User: The target is a TonB family protein from Sphingomonadaceae.

Target sequence: MPEQSDVVPVQAPDDKKASALAAYQSQIWARIAARKPVGLHLSGVAMVRFVVGREGELVSVELSSSSGNTALDRLALRTVRNASPFAAPPMYVERDQLIFTIPFSFH

Starting binder sequence: SEKEREKRRKELVDFLNKVLEKEGGKYIPKELADNVDVSNPDAIRILIQDAIDDASPKARKEIVDKAKKYGLPEFAEFAEKEIKEKQ

Predicted complex (target, then binder):
Amino acid sequence: MPEQSDVVPVQAPDDKKASALAAYQSQIWARIAARKPVGLHLSGVAMVRFVVGREGELVSVELSSSSGNTALDRLALRTVRNASPFAAPPMYVERDQLIFTIPFSFH
Amino acid sequence: SEKEREKRRKELVDFLNKVLEKEGGKYIPKELADNVDVSNPDAIRILIQDAIDDASPKARKEIVDKAKKYGLPEFAEFAEKEIKEKQ
Repeated sequence: MPEQSDVVPVQAPDDKKASALAAYQSQIWARIAARKPVGLHLSGVAMVRFVVGREGELVSVELSSSSGNTALDRLALRTVRNASPFAAPPMYVERDQLIFTIPFSFH
Repeated sequence: SEKEREKRRKELVDFLNKVLEKEGGKYIPKELADNVDVSNPDAIRILIQDAIDDASPKARKEIVDKAKKYGLPEFAEFAEKEIKEKQ
């Protein structure tokens, strides 16, 4: 049985699309998280909605929910904007799957 | 005096908002631009970062020069650091 040398799972296109989207989202989250500053005197949670284009460009960014603190809200928008451009999205991912919402919280 | 420094922070914030209106991105809602808490230095630092991100080299130098002119060296030094990180 040649299980060890020849078995690399080949996913069907739909399974591969779902796995690729999840991996892409993780890359986006990690890139944004790496740019989130620490040690600021801010508290609250802002929700940011953003759209990524087919070449990884940031098409739009907006608050979907304000934290009630204008400095935190500005920082949240800035952090997403400065994480752009992202890597190009995976090939089978449709445009409506490139709309993301991320919480920004500080304590 | 502390009263004079608060007035100078307001002047710096007003200048930074003008830079953002002229050269900055259009993603920031107007209410965020209009409601900067000048008593919170982190709010001013975040505004400096936004202005420098989008500003021309000339405008970036003006930000530093204005902070120095207003007697706010801590913000001038912060702006210089942010400009260097963009190069």

Expert: All structures and effects on binding discussed here are computed predictions, not measurements.

User: The first trial is L32→N + D42→Q. How does it fare?

Expert: It underperforms the starting design by a wide margin in silico. Binder loop residue L32 lies against target T70, D73 and R74, while D42, in helix 2, hydrogen-bonds to the backbone of target H41. The variant has no reliable placement, and either change could be responsible.

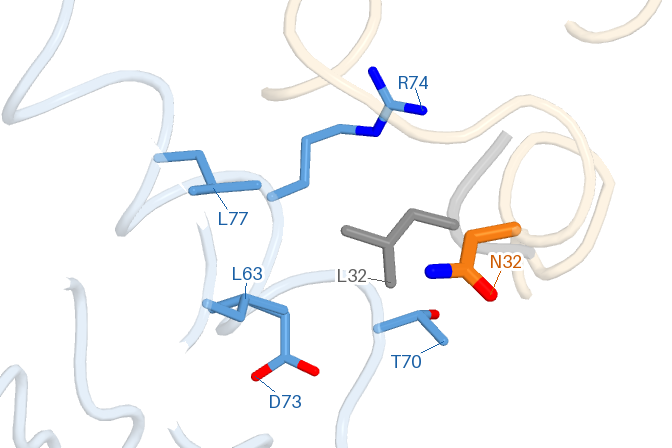
L32→N overlaid on the earlier pose near target T70, D73 and R74, with the old side chain gray, the new one orange and target residues blue. Here and below, any dashes link polar atoms that lie close in one sampled model; the description keeps to bonds found in a majority of the models.

User: What about Y27→F + D50→E?

Expert: The pair underperforms in silico, so the starting design remains the parent. Binder Y27 rests on target R81, and D50 forms salt bridges with target R74 and R78. One change removes a hydroxyl and the other lengthens an acid, but the resulting pose is too uncertain to separate their effects.

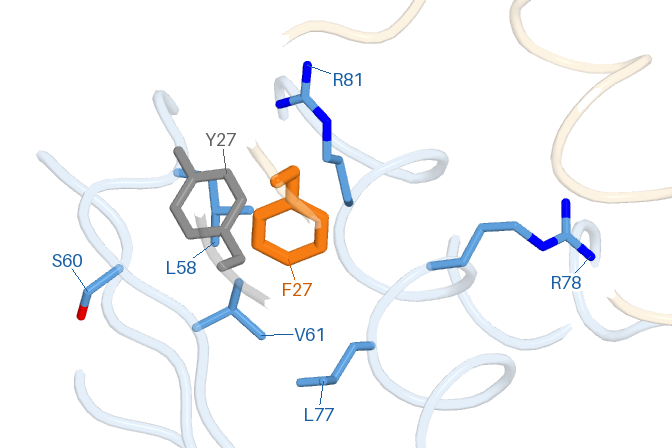
Y27→F beside target V61, L77 and R81.

User: And L32→H + D54→E?

Expert: This comes out about level with the parent and is not kept. Binder H32 gives up leucine's packing and makes a backbone hydrogen bond to target T70, while E54 only grazes target R81, formerly a salt-bridge partner. A new hydrogen bond from binder N40 to the target H41 backbone may compensate.

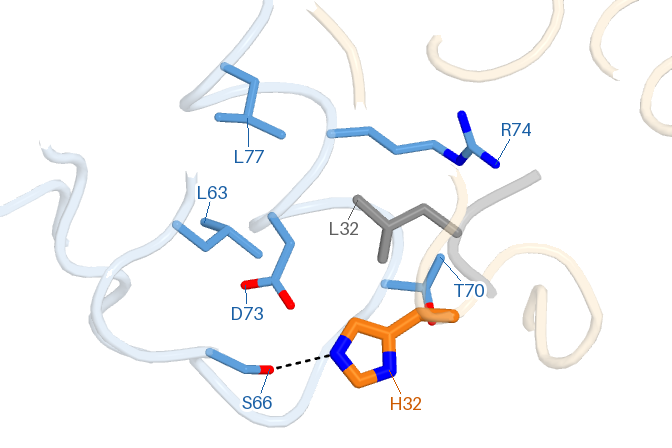
L32→H among target T70, D73 and R74.

User: What does A33→D do?

Expert: It outperforms the parent in silico and is carried forward. The binder's loop alanine hardly reaches target R74, whereas aspartate forms a salt bridge with it, plausibly suiting this arginine-rich helix. Elsewhere, binder N40 bonds to the target H41 backbone and binder D53 pairs with target R81, though binder D50 loses its bridge to R78.

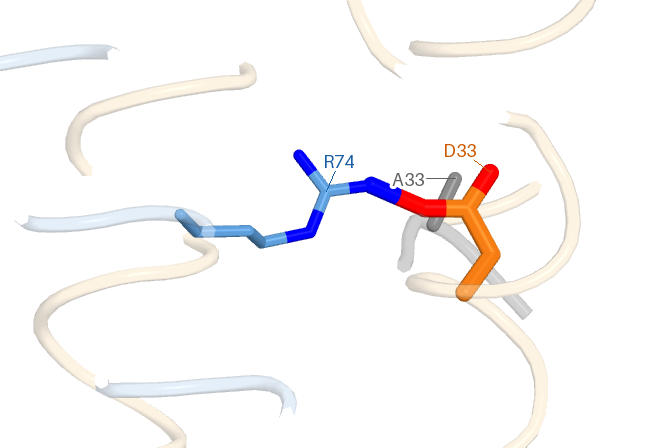
A33→D next to target R74.

User: Next door, D34→K?

Expert: In silico it outperforms the parent and replaces it. Neither residue at this loop position holds a target contact, so the benefit is presumably indirect. Binder P29 takes over from I28 against target L77, and binder Q49 gains a backbone hydrogen bond with target R78.

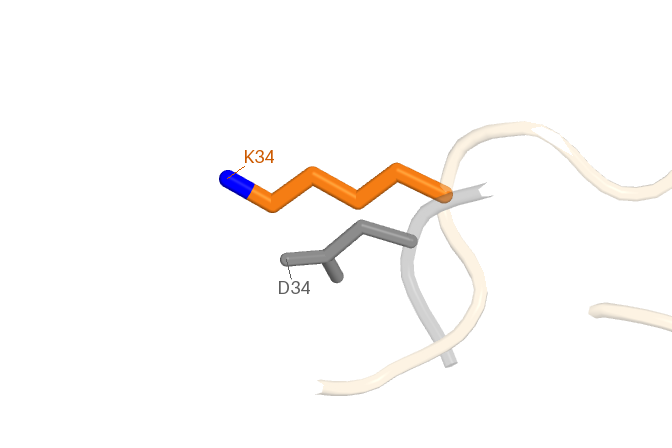
D34→K, with no target residue near enough to draw.

User: How does D53→N compare?

Expert: It underperforms in silico. Binder D53, in helix 2, forms a salt bridge with target R78, while the neutral asparagine merely brushes target R81. Binder D42, I46 and Q49 also lose contacts, suggesting that the charge helps seat the whole helix.

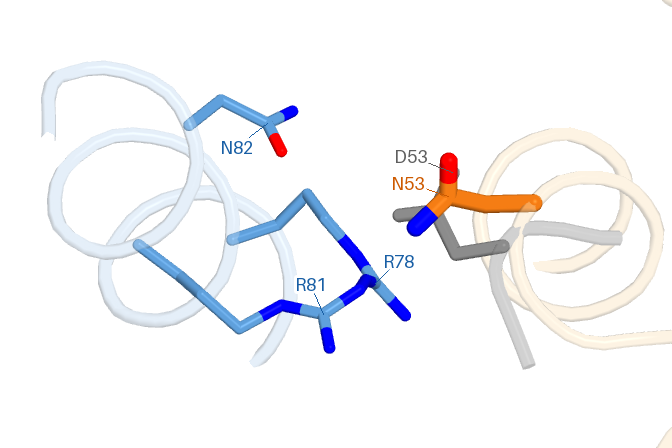
D53→N near target R78, R81 and N82.

User: What happens with D54→E + E82→Y?

Expert: Together they outperform the parent in silico, and both are kept. In binder helix 4, position 82 trades a salt bridge with target R78 for a tyrosine hydrogen bond. Binder position 54 goes from slight contact with target R81 to nothing lasting. Binder L32 gains packing on target L77 and binder D50 on R78, while Y27 leaves target V61. Neither change is tested alone, so the credit stays with the pair.

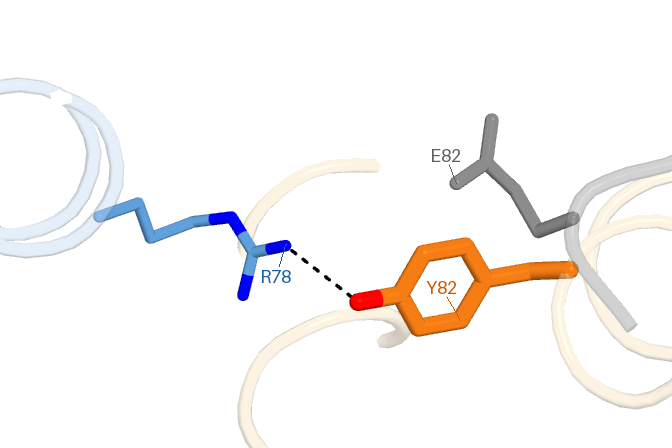
E82→Y beside target R78.

User: And V19→L?

Expert: The prediction is essentially unchanged, and the parent stays. This position in binder helix 1 has no lasting target contact with either side chain.

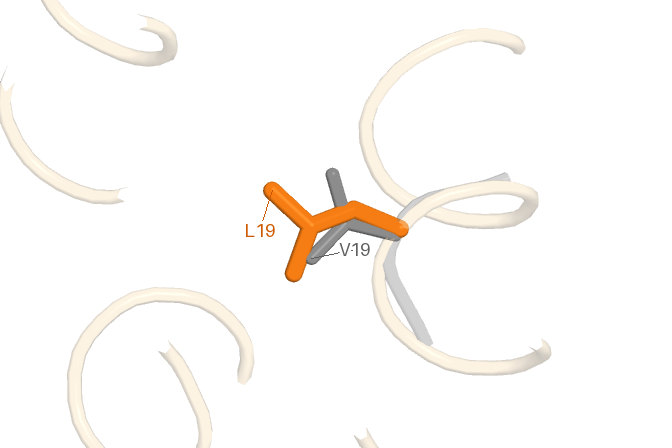
V19→L, with no target residue close enough to show.

User: What about D42→N?

Expert: It underperforms severely in silico. Binder D42 lies against target L40 and hydrogen-bonds to both the backbone and side chain of target H41. Asparagine is nearly the same size, yet yields no dependable pose. The likely need is a charged carboxylate, which accepts hydrogen bonds through both oxygens.

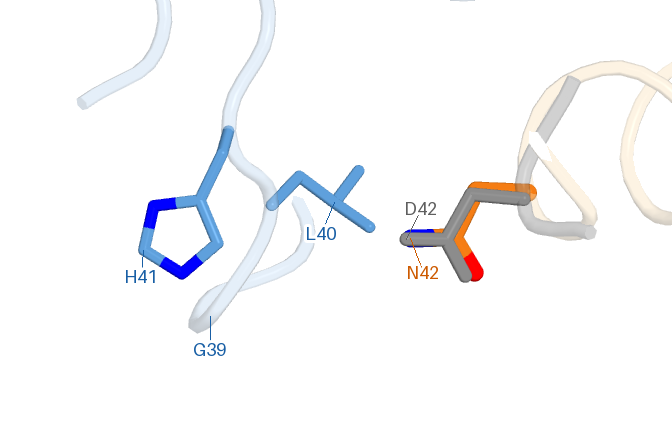
D42→N at target G39, L40 and H41.

User: How does A43→D + D50→S do?

Expert: It heavily underperforms the parent in silico, with no settled pose. Serine cannot reproduce binder D50's salt bridges to target R74 and R78. Meanwhile, binder A43, which just reaches target A71, acquires a charge beside a nonpolar residue. Either could hurt.

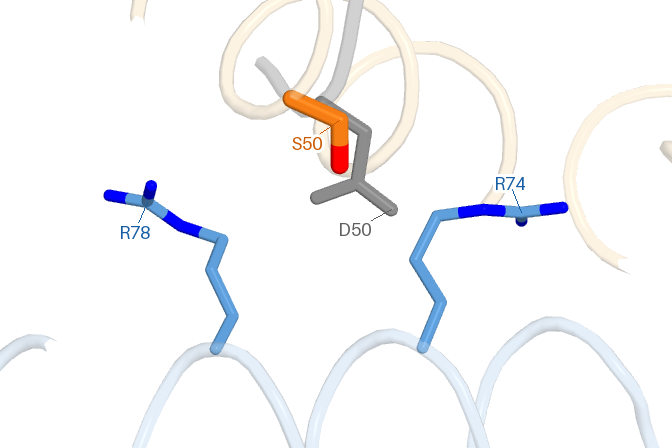
D50→S by target R74 and R78.

User: And Q49→M?

Expert: In silico, it underperforms by a large margin. Methionine in binder helix 2 still lies against target R78, as glutamine does, but the binder loop's contacts shift: L32 leaves target L77 and D33 loses its backbone bond to target T70, although other packing appears. The polar amide may matter, but the contacts don't explain so large a drop.

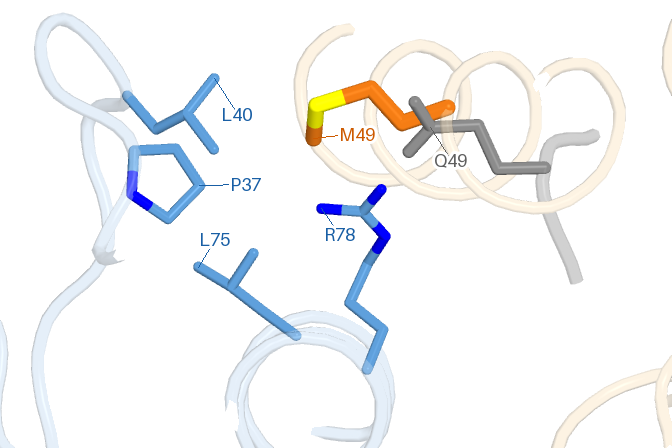
Q49→M near target L40, L75 and R78.

User: What comes of I28→V + A59→K?

Expert: This variant outperforms the parent in silico and takes its place. Binder loop position 28 skims target R74 and R81 both before and after, and position 59, in helix 3, makes no lasting target contact. The contacts offer no explanation for the gain.

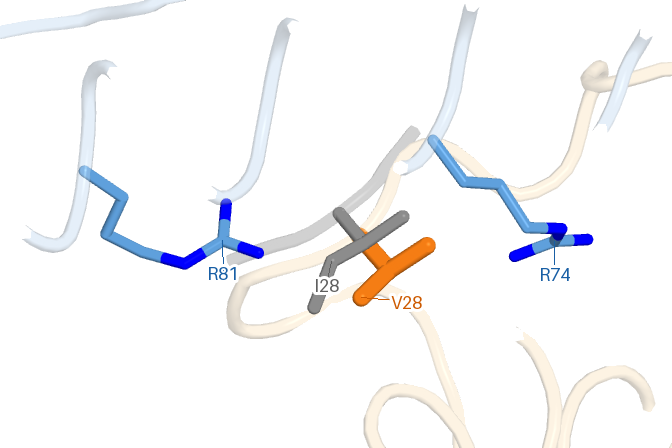
I28→V near target R74 and R81.

User: What about D33→L + Q49→S?

Expert: It greatly underperforms in silico. In this parent, binder D33 makes a backbone hydrogen bond to target T70, and Q49 both packs against and hydrogen-bonds to target R78. Leucine loses the T70 bond and only grazes target R74, while serine scarcely reaches R78. Binder I46 and L47 also come off R74, so the disturbance spreads beyond the changed positions.

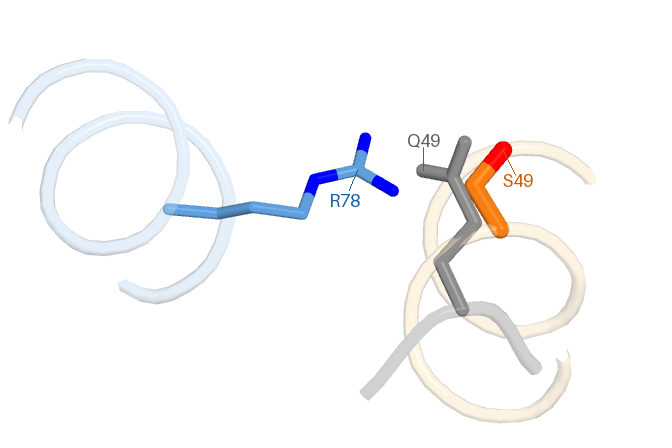
Q49→S beside target R78.

User: And A43→T + I46→L?

Expert: These underperform sharply in silico, leaving no credible placement. Binder I46 nestles against target A71, R74 and L75. Leucine is similarly hydrophobic but branches differently, and threonine adds bulk at binder position 43, near target A71. A tight fit may be disrupted by either.

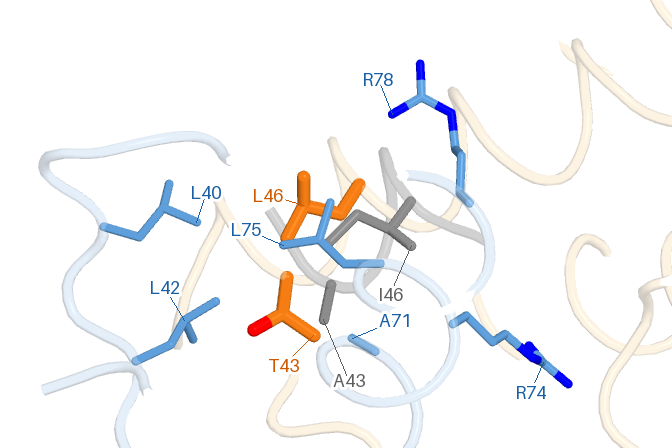
I46→L and A43→T near target A71, R74 and L75.

User: How does D42→K fare?

Expert: It underperforms drastically in silico, and the pose becomes uncertain. Lysine reverses the binder's charge here and cannot accept a hydrogen bond from the target H41 backbone. As with asparagine and glutamine, the result suggests that this target loop favors aspartate.

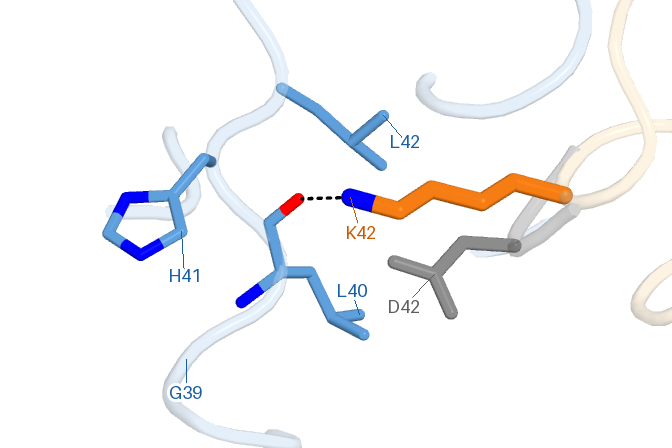
D42→K at target G39, L40, H41 and L42.

User: What about D33→H + I46→Y?

Expert: The combination underperforms by far in silico, with no trustworthy pose. Tyrosine may be too bulky for binder I46's place against target A71, R74 and L75. However, histidine also removes an acid from the binder loop beside target T70, so the cause is unresolved.

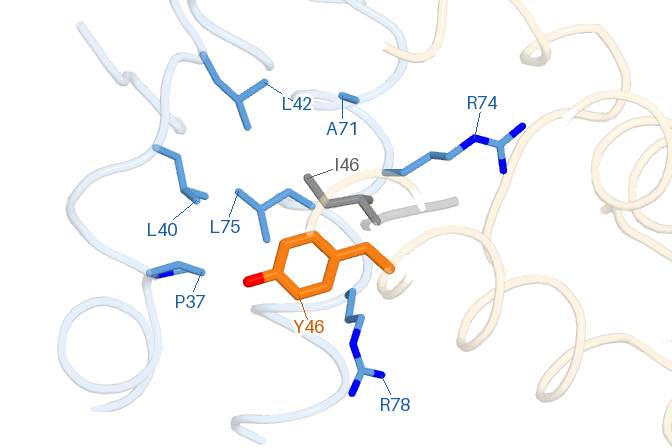
I46→Y among target L40, A71, R74 and L75.

User: And L20→M + V36→F?

Expert: In silico they underperform the parent substantially. Both increase marginal contacts: M20, in binder helix 1, now presses on target R74, and loop residue F36 on target T70. But binder L32 loses its packing against target R74 and L77, so the new side chains may displace a more useful contact.

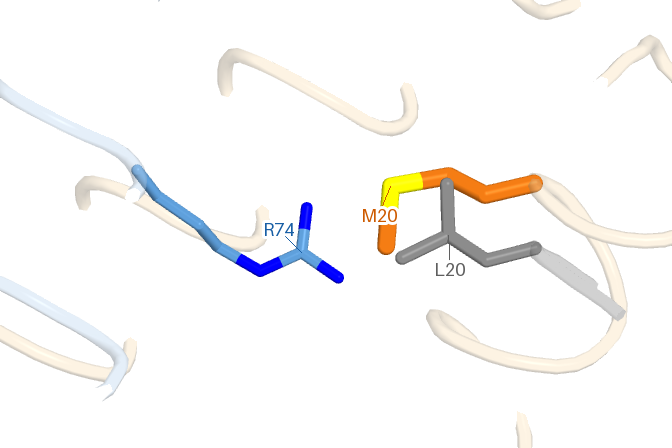
L20→M beside target R74.

User: What does I46→N do by itself?

Expert: It underperforms steeply in silico, and no reliable complex emerges. A polar amide replaces the binder hydrocarbon that covers target A71, L75 and part of R74. This isolates position 46 as important, probably for hydrophobic packing, and the leucine and tyrosine variants hint that shape matters too.

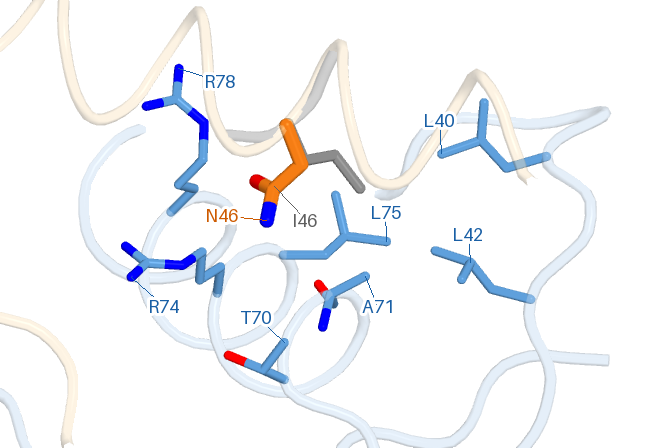
I46→N overlaid on the earlier pose near target A71, R74 and L75.

User: How about D33→E + Q49→A?

Expert: This underperforms by a wide margin in silico, without a dependable pose. Glutamate keeps the charge but lengthens the binder side chain near target T70. Alanine removes the amide that binder Q49 offers target R78. Every replacement of Q49 fares poorly, though D33→E may contribute here.

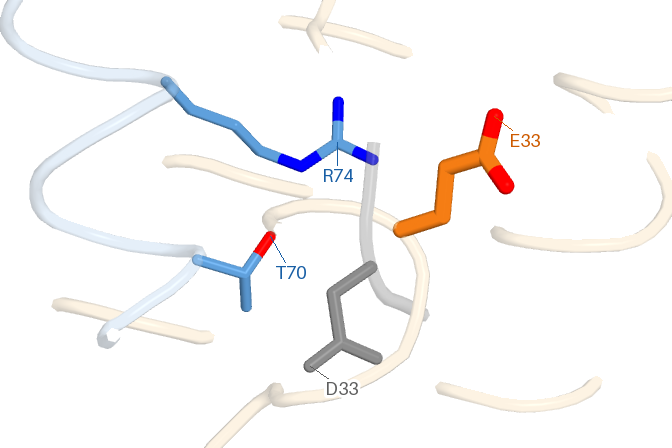
D33→E overlaid on the earlier pose near target T70 and R74.

User: Which design is best overall?

Expert: The parent from trial 12, carrying I28→V + A33→D + D34→K + D54→E + A59→K + E82→Y. It far outperforms the start in silico, and its interface is predicted with confidence.

Its sequence is: SEKEREKRRKELVDFLNKVLEKEGGKYVPKELDKNVDVSNPDAIRILIQDAIDEASPKKRKEIVDKAKKYGLPEFAEFAEKYIKEKQ

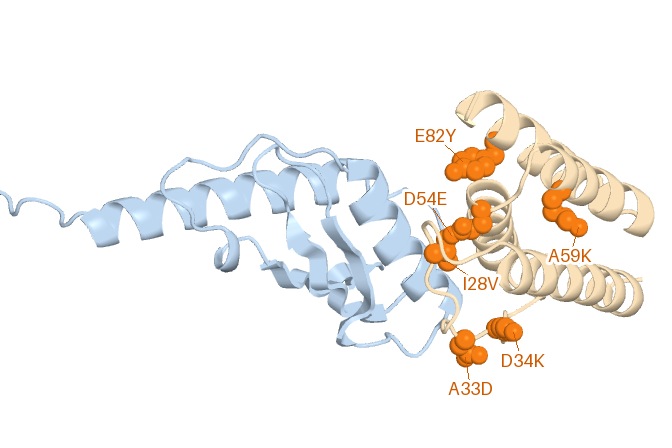
The final complex, with the target pale blue, the binder pale orange and the changed side chains as orange spheres.

User: What does this target want from a binder?

Expert: The predictions favor a binder that meets the target's arginine-rich helix with both acids and close packing, while also engaging the loop at target L40 and H41.

In binder helix 2, that means aspartate at 42 for the H41 backbone, isoleucine at 46 against target A71, R74 and L75, and glutamine at 49 for target R78. Binder D50 bridges target R74 and R78, and binder D53 also pairs with R78. Single changes support the roles of 42, 46, 49 and 53, while the evidence for 50 comes from paired changes.

In the binder loop, the favored design places Y27 on target R81, P29 on target L77, and L32 against target L63, R74 and L77, though histidine at 32 is tolerated in one pair. Aspartate is preferred over alanine at binder position 33, and lysine over aspartate at 34. From helix 4, binder Y82 adds a hydrogen bond to target R78.

The predictions argue against neutralizing the binder's acids at 42 and 53, making 46 polar, replacing Q49, or changing 20 and 36 together in a way that dislodges L32. Even conservative changes can be costly at this interface, and extra contact alone does not ensure better predicted binding.